# Mutations at the interface of a minibinder and a GyrI-like protein

The target is a bacterial GyrI-like domain-containing protein.

Target sequence: MSYEFDIVEVPPVTLAVCETFTKQEDIPTRITKMFDIVYTWLRESSAKQVGNNYAIYDQFGPDGMRMRVGFPVSESFDDGSLVSCLELGATKAAHTRHLGPYSGLPTAHAELNEWCTRQSLNRGGFSWEKYGDWHDDQSKLATDIYIKVI

Starting minibinder: MSETWEERLERLMEELDRRLEGREDSPFRKQIYNIGFAAAMYAARMLGASEEELERYLDWLEREVEALR

The predicted pose of the binder on its target:
């Protein structure tokens, strides 16, 4: 399956997120729980979810990376202990869309990074995934992958 | 012949799907467990996760499945 790549201007977004610093190998158990934390918090909050799941990665280093996961919300809110408000401004990003099971996302990330190199793009050390609706037929899953460019 | 980690994982994910069937939040829960599953497959296949690390993930997943009663 081939990927199509482009440069996009992503509009500003306000997110409710759960945050941790993690090594790659610890992501499997943490990411599921973190999404559940934010989802549960939203059910008890006046904040309104306005879109699907985000996973956001930055601060890459030998000890790991910062991972923030959550959902876009209609209004900003005051930070809590587990869920905080993240306001992302308009962002220029390299983009591709992965169609199919999430197990293919590493390949999509690799292809997008290779494309950035071929285009001589300066990457900003900030990437994210935006998940589409769930489908039991996983061939219908769509995930947008973004790498900030500077 | 003991169960491989891949066989155990597949069995747990099948049981997860079964226990989530009919729940109002089923699509959301299926999604977040499948995001975690994909990260586990990456760790195992591409990063060379140790047998101990894989067992910890599978034990965690089994507890999650049992809690879905």
């Amino acid at each position: 399956m081939s990927y199509e790549f482009d440069i996009v201007e992503v509009p500003p977004v306000t997110l409710a997120v759960c945050e941790t610093f993690t090594k790659q190998e610890d992501i499997p158990t943490r990411i599921t729980k973190m999404f559940d934390i934010v989802y549960t918090w939203l059910r008890e909050s006046s904040a309104k979810q306005v879109g699907n799941n985000y996973a956001i990665y930055d601060q890459f280093g030998p000890d790991g990376m910062r991972m923030r996961v959550g959902f876009p919300v209609s209004e900003s809110f005051d930070d809590g202990s587990l869920v905080s408000c993240l306001e992302l401004g308009a962002t220029k990003a390299a983009h591709t869309r992965h169609l199919g099971p999430y197990s293919g996302l590493p390949t999509a990330h690799a292809e997008l990074n290779e494309w950035c190199t071929r285009q001589s793009l300066n990457r900003g050390g900030f990437s994210w995934e935006k998940y589409g609706d769930w489908h039991d037929d996983q061939s219908k899953l769509a995930t947008d992958i973004y790498i900030k460019v500077i | 012949m003991s169960e491989t980690w891949e066989e155990r994982l597949e069995r747990l994910m099948e049981e997860l799907d079964r226990r989530l069937e009919g729940r109002e939040d089923s699509p959301f829960r299926k999604q977040i467990y499948n995001i975690g599953f994909a990260a586990a497959m990456y760790a195992a296949r591409m990063l060379g996760a140790s047998e101990e690390e894989l067992e910890r993930y599978l034990d965690w997943l089994e507890r999650e499945v049992e809690a879905l009663r």

All structures and binding effects here are computed predictions, not experimental measurements.

## The central stretch of binder helix 2

The first mutant combines K30->R and G36->P. Binder K30 rests on target W134 and forms a salt bridge with target D136, while binder G36 grazes target P28, I31 and T32. Per the model, binding moves sharply downward from the starting design, which is retained. No reliable complex emerges. Proline may disrupt helix 2, but the effects of the two mutations cannot be separated.

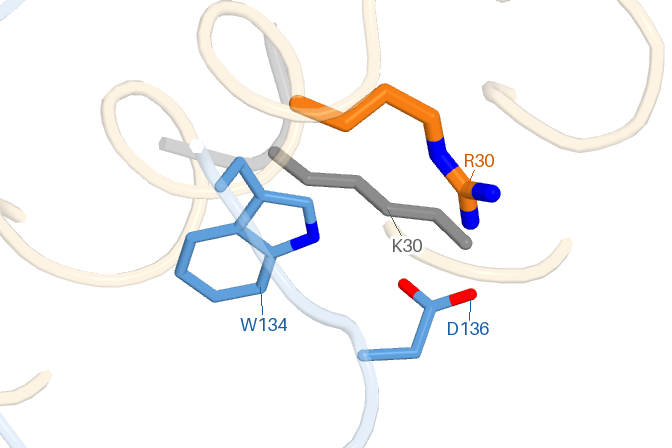
K30->R overlaid on the earlier pose, with the old side chain gray, the new one orange and target W134 and D136 blue. Dashes in these pictures mark polar contacts in a single prediction; some don't hold up in repeat predictions, and the text doesn't count them.

I35->M alters a residue lying against target I31, F35, Y102 and Y131. Against the starting design, it likely ties on predicted binding and is not kept. Methionine trades target I31 for N53 and retains the aromatic contacts, suggesting that a flexible hydrophobic chain also fits.

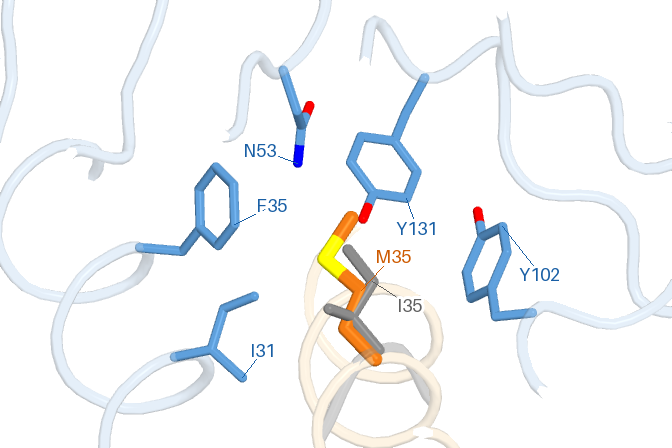
I35->M among target I31, F35, N53, Y102 and Y131.

F28->V replaces a ring that contacts target F35, D36, Y39 and F71. For binding, the mutation is predicted to be detrimental, and it is dropped. Valine reaches only target Y39, and binder I32 loses its backbone hydrogen bond to target T32. In this pose, the losses apparently outweigh gains such as a salt bridge between binder D25 and target R43.

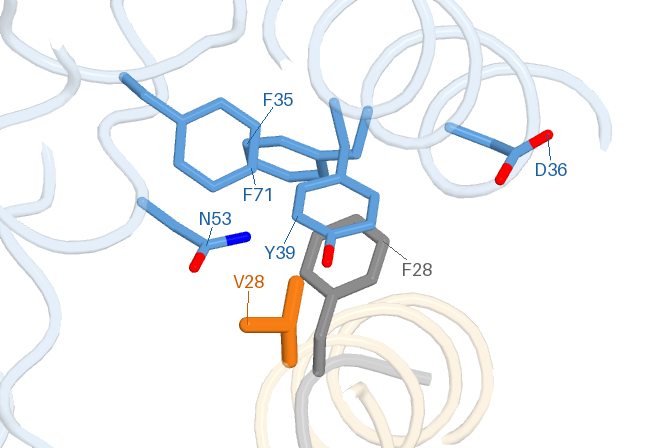
F28->V near target F35, D36, Y39 and F71.

R29->D changes the binder's salt-bridge partner for target D36. The prediction is that binding is far down, so R29 stays. The model cannot place the mutant reliably. Aspartate would both remove the bridge and bring like charges together.

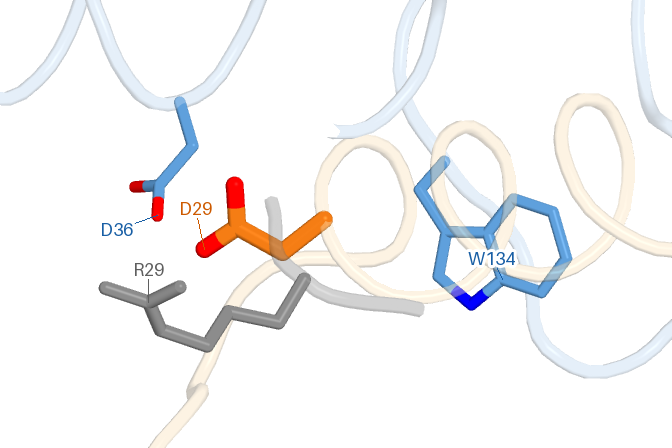
R29->D overlaid on the earlier pose, with target D36 and W134.

R29->S puts a small, neutral residue in place of the same partner of target D36. Against the starting design, this mutant loses heavily on predicted affinity and is discarded. Its placement is also uncertain. Since serine carries no charge, loss of the arginine and its bridge explains both results better than repulsion alone.

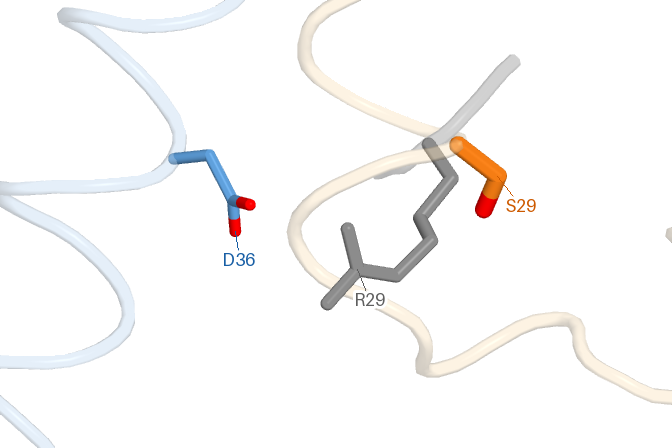
R29->S overlaid on the earlier pose, with target D36.

I35->Y introduces a ring where isoleucine meets target I31, F35, Y102 and Y131. Modelled binding moves steeply downward, and I35 is retained. No dependable bound structure results. Given that methionine is tolerated, tyrosine is probably too bulky, rigid or polar for this site.

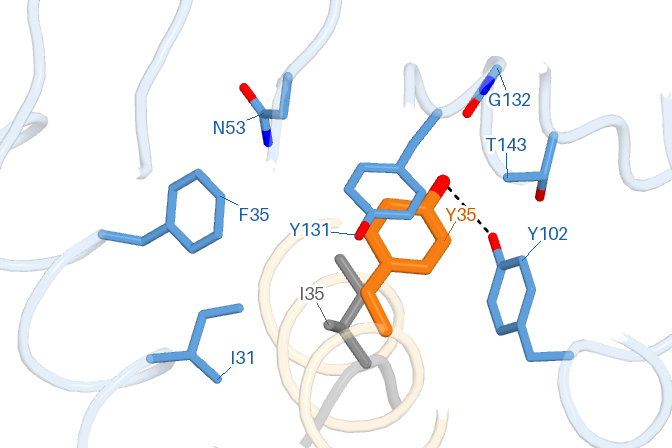
I35->Y among target I31, F35, N53, Y102 and Y131.

G36->P and A39->M together replace a glycine that skims target P28, I31 and T32 and an alanine resting on target P28. The pair likely loses on predicted binding by a wide margin and is set aside. The complex is left unresolved. Helix distortion by proline and crowding by methionine are both plausible.

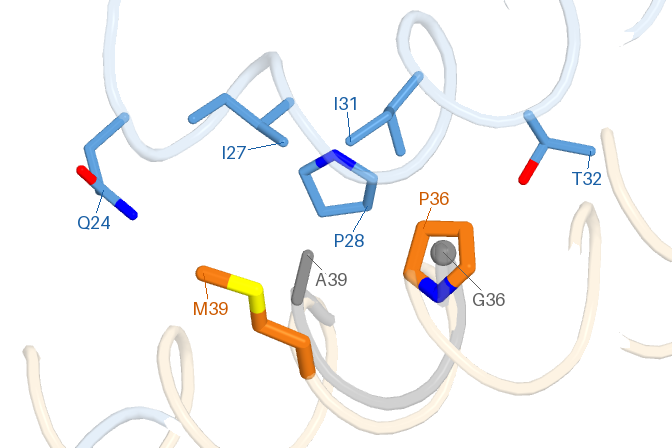
G36->P and A39->M overlaid on the earlier pose, with target Q24, I27, P28, I31 and T32.

The next mutant pairs Q31->N with G36->L at the same glycine. Binder Q31 lies against target Y102 and W134 and hydrogen-bonds to target Y102 and the G132 backbone. For predicted binding, the pair is strongly detrimental, and neither mutation is kept. No trustworthy pose is found. Asparagine may fall short of its partners, or leucine may crowd the target.

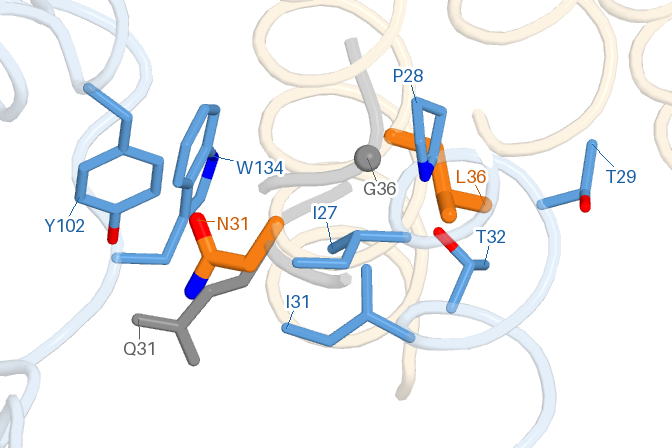
Q31->N and G36->L overlaid on the earlier pose, with target P28, I31, T32, Y102 and W134.

P27->R and F28->R alter a proline on target W134 and the ring touching target F35, D36, Y39 and F71. The model's call is that binding is far down, leaving the starting design as the best so far. Binder R27 still contacts target W134, while binder R28 meets target Y39 and forms a salt bridge with D36. The pose shifts, and binder I32 loses its backbone hydrogen bond to target T32. This rearrangement may be costly, but neither mutation can be singled out.

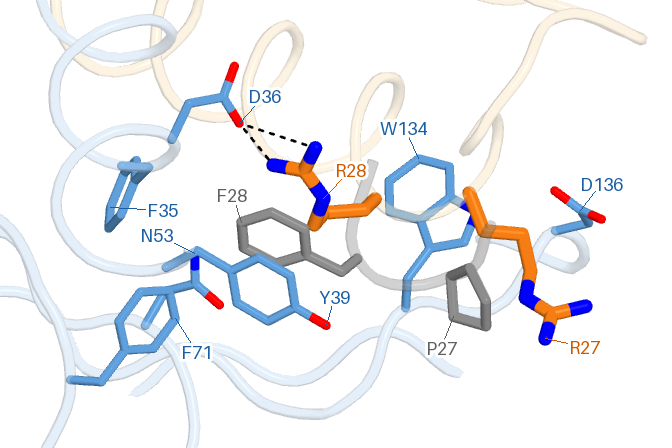
P27->R and F28->R with target F35, D36, Y39, F71 and W134.

## Around target Y102 and P106

Y42->T shortens a helix 2 side chain that touches target Q24 and P106. Against the starting design, the mutant wins on predicted affinity and becomes the best design so far. Threonine contacts target P106 and H109 in a shifted pose. Binder helix 1 joins the interface, with W5 on target P106 and L9 on target S103 and P106. Binder F28 and I32 leave target D36, and the backbone hydrogen bond to target T32 is lost. Removing the large ring probably allows a seating whose new contacts outweigh these losses.

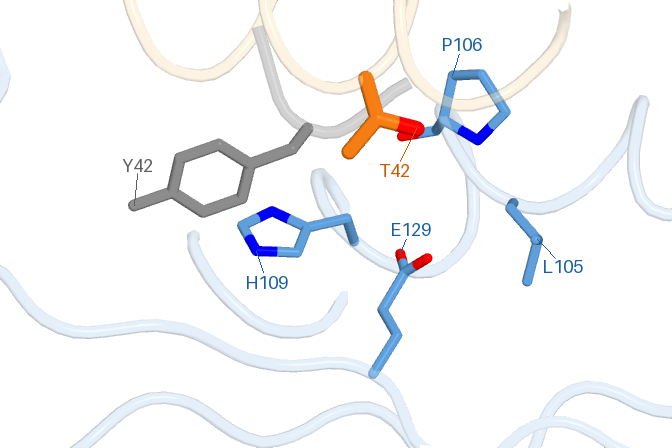
Y42->T with target L105, P106, H109 and E129, the old binder overlaid on the new pose.

With T42 carried forward, N34->H changes a residue lying on target Y102 and W134. Per the model, binding moves neither appreciably up nor down, and N34 stays. Histidine touches the same rings and seems to add little.

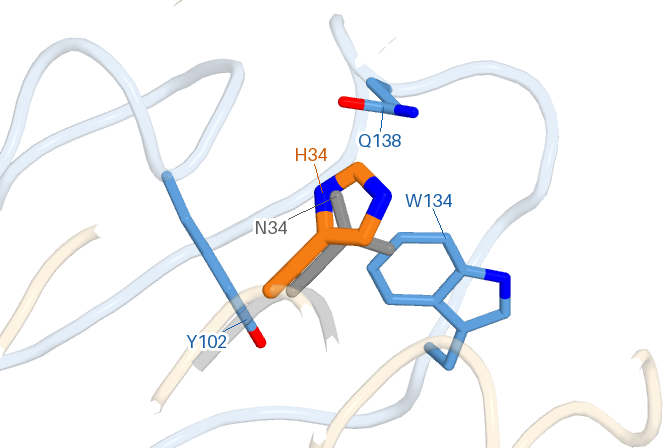
N34->H beside target Y102 and W134.

M13->L alters a helix 1 contact with target Y102 and S103. Against the best design so far, it likely ties on computed binding and is not adopted. Leucine keeps both partners, suggesting that either hydrophobic chain suffices.

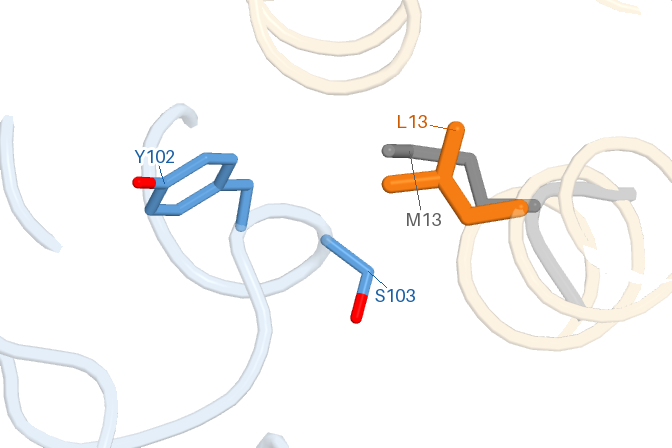
M13->L beside target Y102 and S103.

## Contacts across the three binder helices

I32->V trims a helix 2 residue resting on target T32 and F35. As far as predicted binding goes, it is roughly neutral, so I32 remains. Valine holds these contacts and adds target I31, so a smaller branched chain appears adequate.

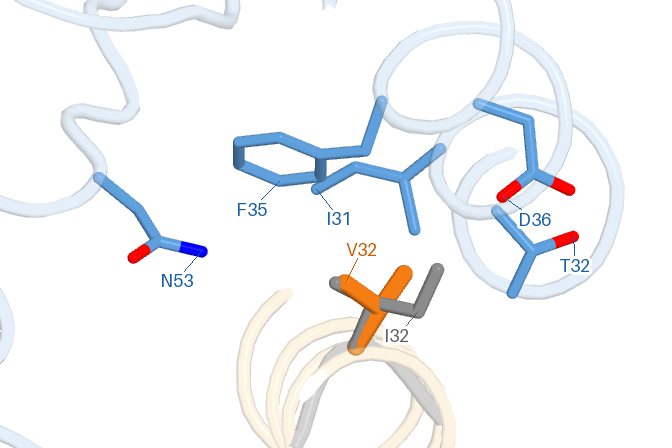
I32->V near target I31, T32 and F35.

L9->F enlarges the helix 1 residue on target S103 and P106. The call is that modelled binding is about flat, and L9 is retained. Phenylalanine covers the same residues, while binder M13 loses target Y102. The site seems to have room for a ring without gaining from it.

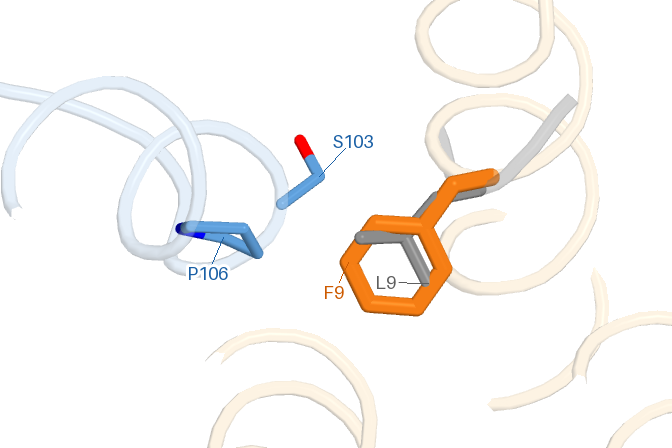
L9->F beside target S103 and P106.

L61->I changes a helix 3 residue that only brushes target P28. Against the best design so far, the mutant roughly ties on predicted affinity and is not kept. Isoleucine makes no persistent target contact, but there was probably little to lose.

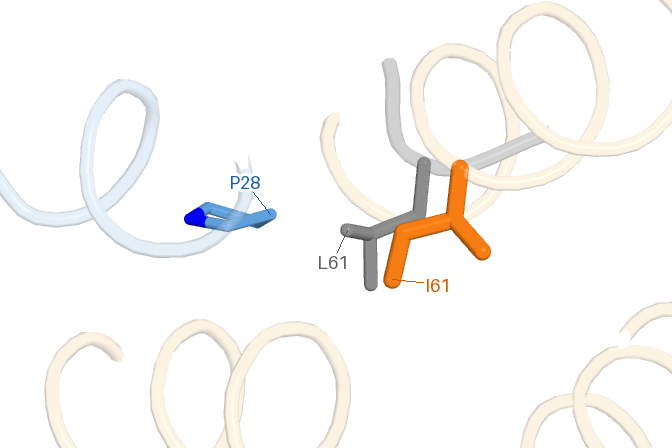
L61->I with target P28.

L9->I moves the branch point of the side chain contacting target S103 and P106. Computed binding moves sharply downward, and the mutation is dropped. Isoleucine has no lasting hold on the target, binder W5 leaves target P106, and binder M13 leaves target Y102 and S103, although binder F28 regains target D36. Since leucine and phenylalanine both fit, branching next to the backbone may be what unsettles helix 1.

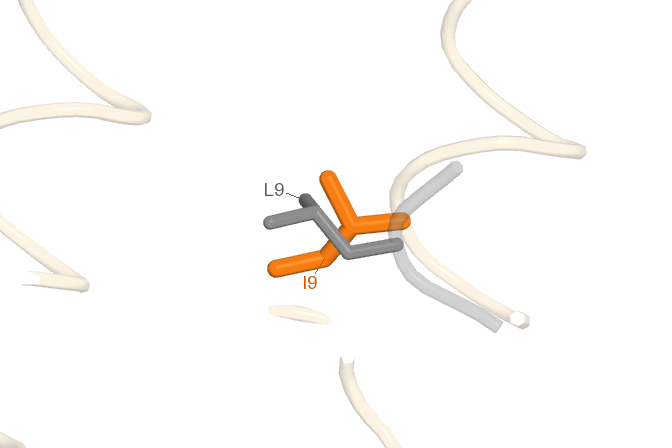
L9->I with the old binder overlaid on the new pose and no target residues drawn.

F28->R and W60->Y replace a ring now touching target F35, Y39 and F71 and a helix 3 tryptophan on target E25. Against the best design so far, the pair likely wins on predicted binding, and both mutations are kept. Binder R28 lies on target Y39, close to the like charge of target R43. Binder Y60 only grazes target E25, while binder L61 settles onto target P28. These contacts do not readily explain the gain, and neither mutation can be credited alone. The earlier mutant containing R28 had a different accompanying mutation and lacked T42, so context may matter.

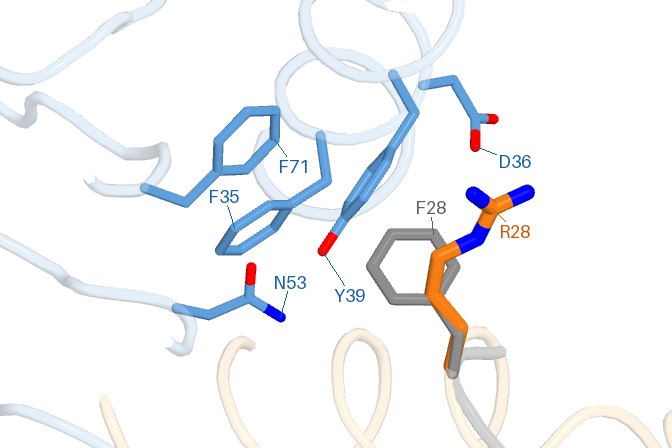
F28->R near target F35, D36, Y39 and F71.

## The whole interface

The best design overall carries F28->R, Y42->T and W60->Y. It is predicted to bind better than the starting design, and its interface is modelled with confidence.

Final minibinder: MSETWEERLERLMEELDRRLEGREDSPRRKQIYNIGFAAAMTAARMLGASEEELERYLDYLEREVEALR

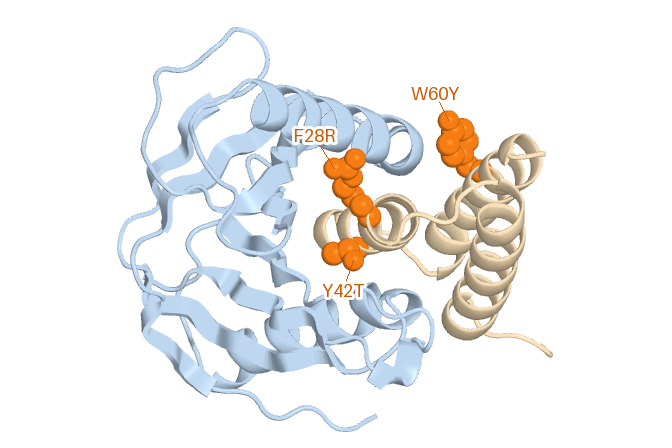
The final complex, with the target pale blue, the binder pale orange and side chains that differ from the start as orange spheres.

The predictions favor a binder whose helix 2 presents arginine at position 29 to target D36 and aliphatic side chains around target F35: isoleucine or valine at 32, and isoleucine or methionine at 35. Binder K30 pairs with target D136, and binder Q31 hydrogen-bonds to target N53, Y102 and G132, although neither is mutated alone. Binder position 34 accepts asparagine or histidine against target Y102 and W134.

Near target H109, the predictions prefer threonine to tyrosine at binder position 42. Helix 1 then covers target Y102, S103 and P106, using W5, leucine or phenylalanine at 9, and methionine or leucine at 13. Arginine at binder position 28 is supported only alongside Y60 and T42.

The binder residues to avoid are aspartate or serine at 29, tyrosine at 35, isoleucine at 9 and, in the starting pose, valine at 28. Glycine is the cautious choice at 36, because every mutant replacing it is predicted to bind far worse, though each also carries a second mutation.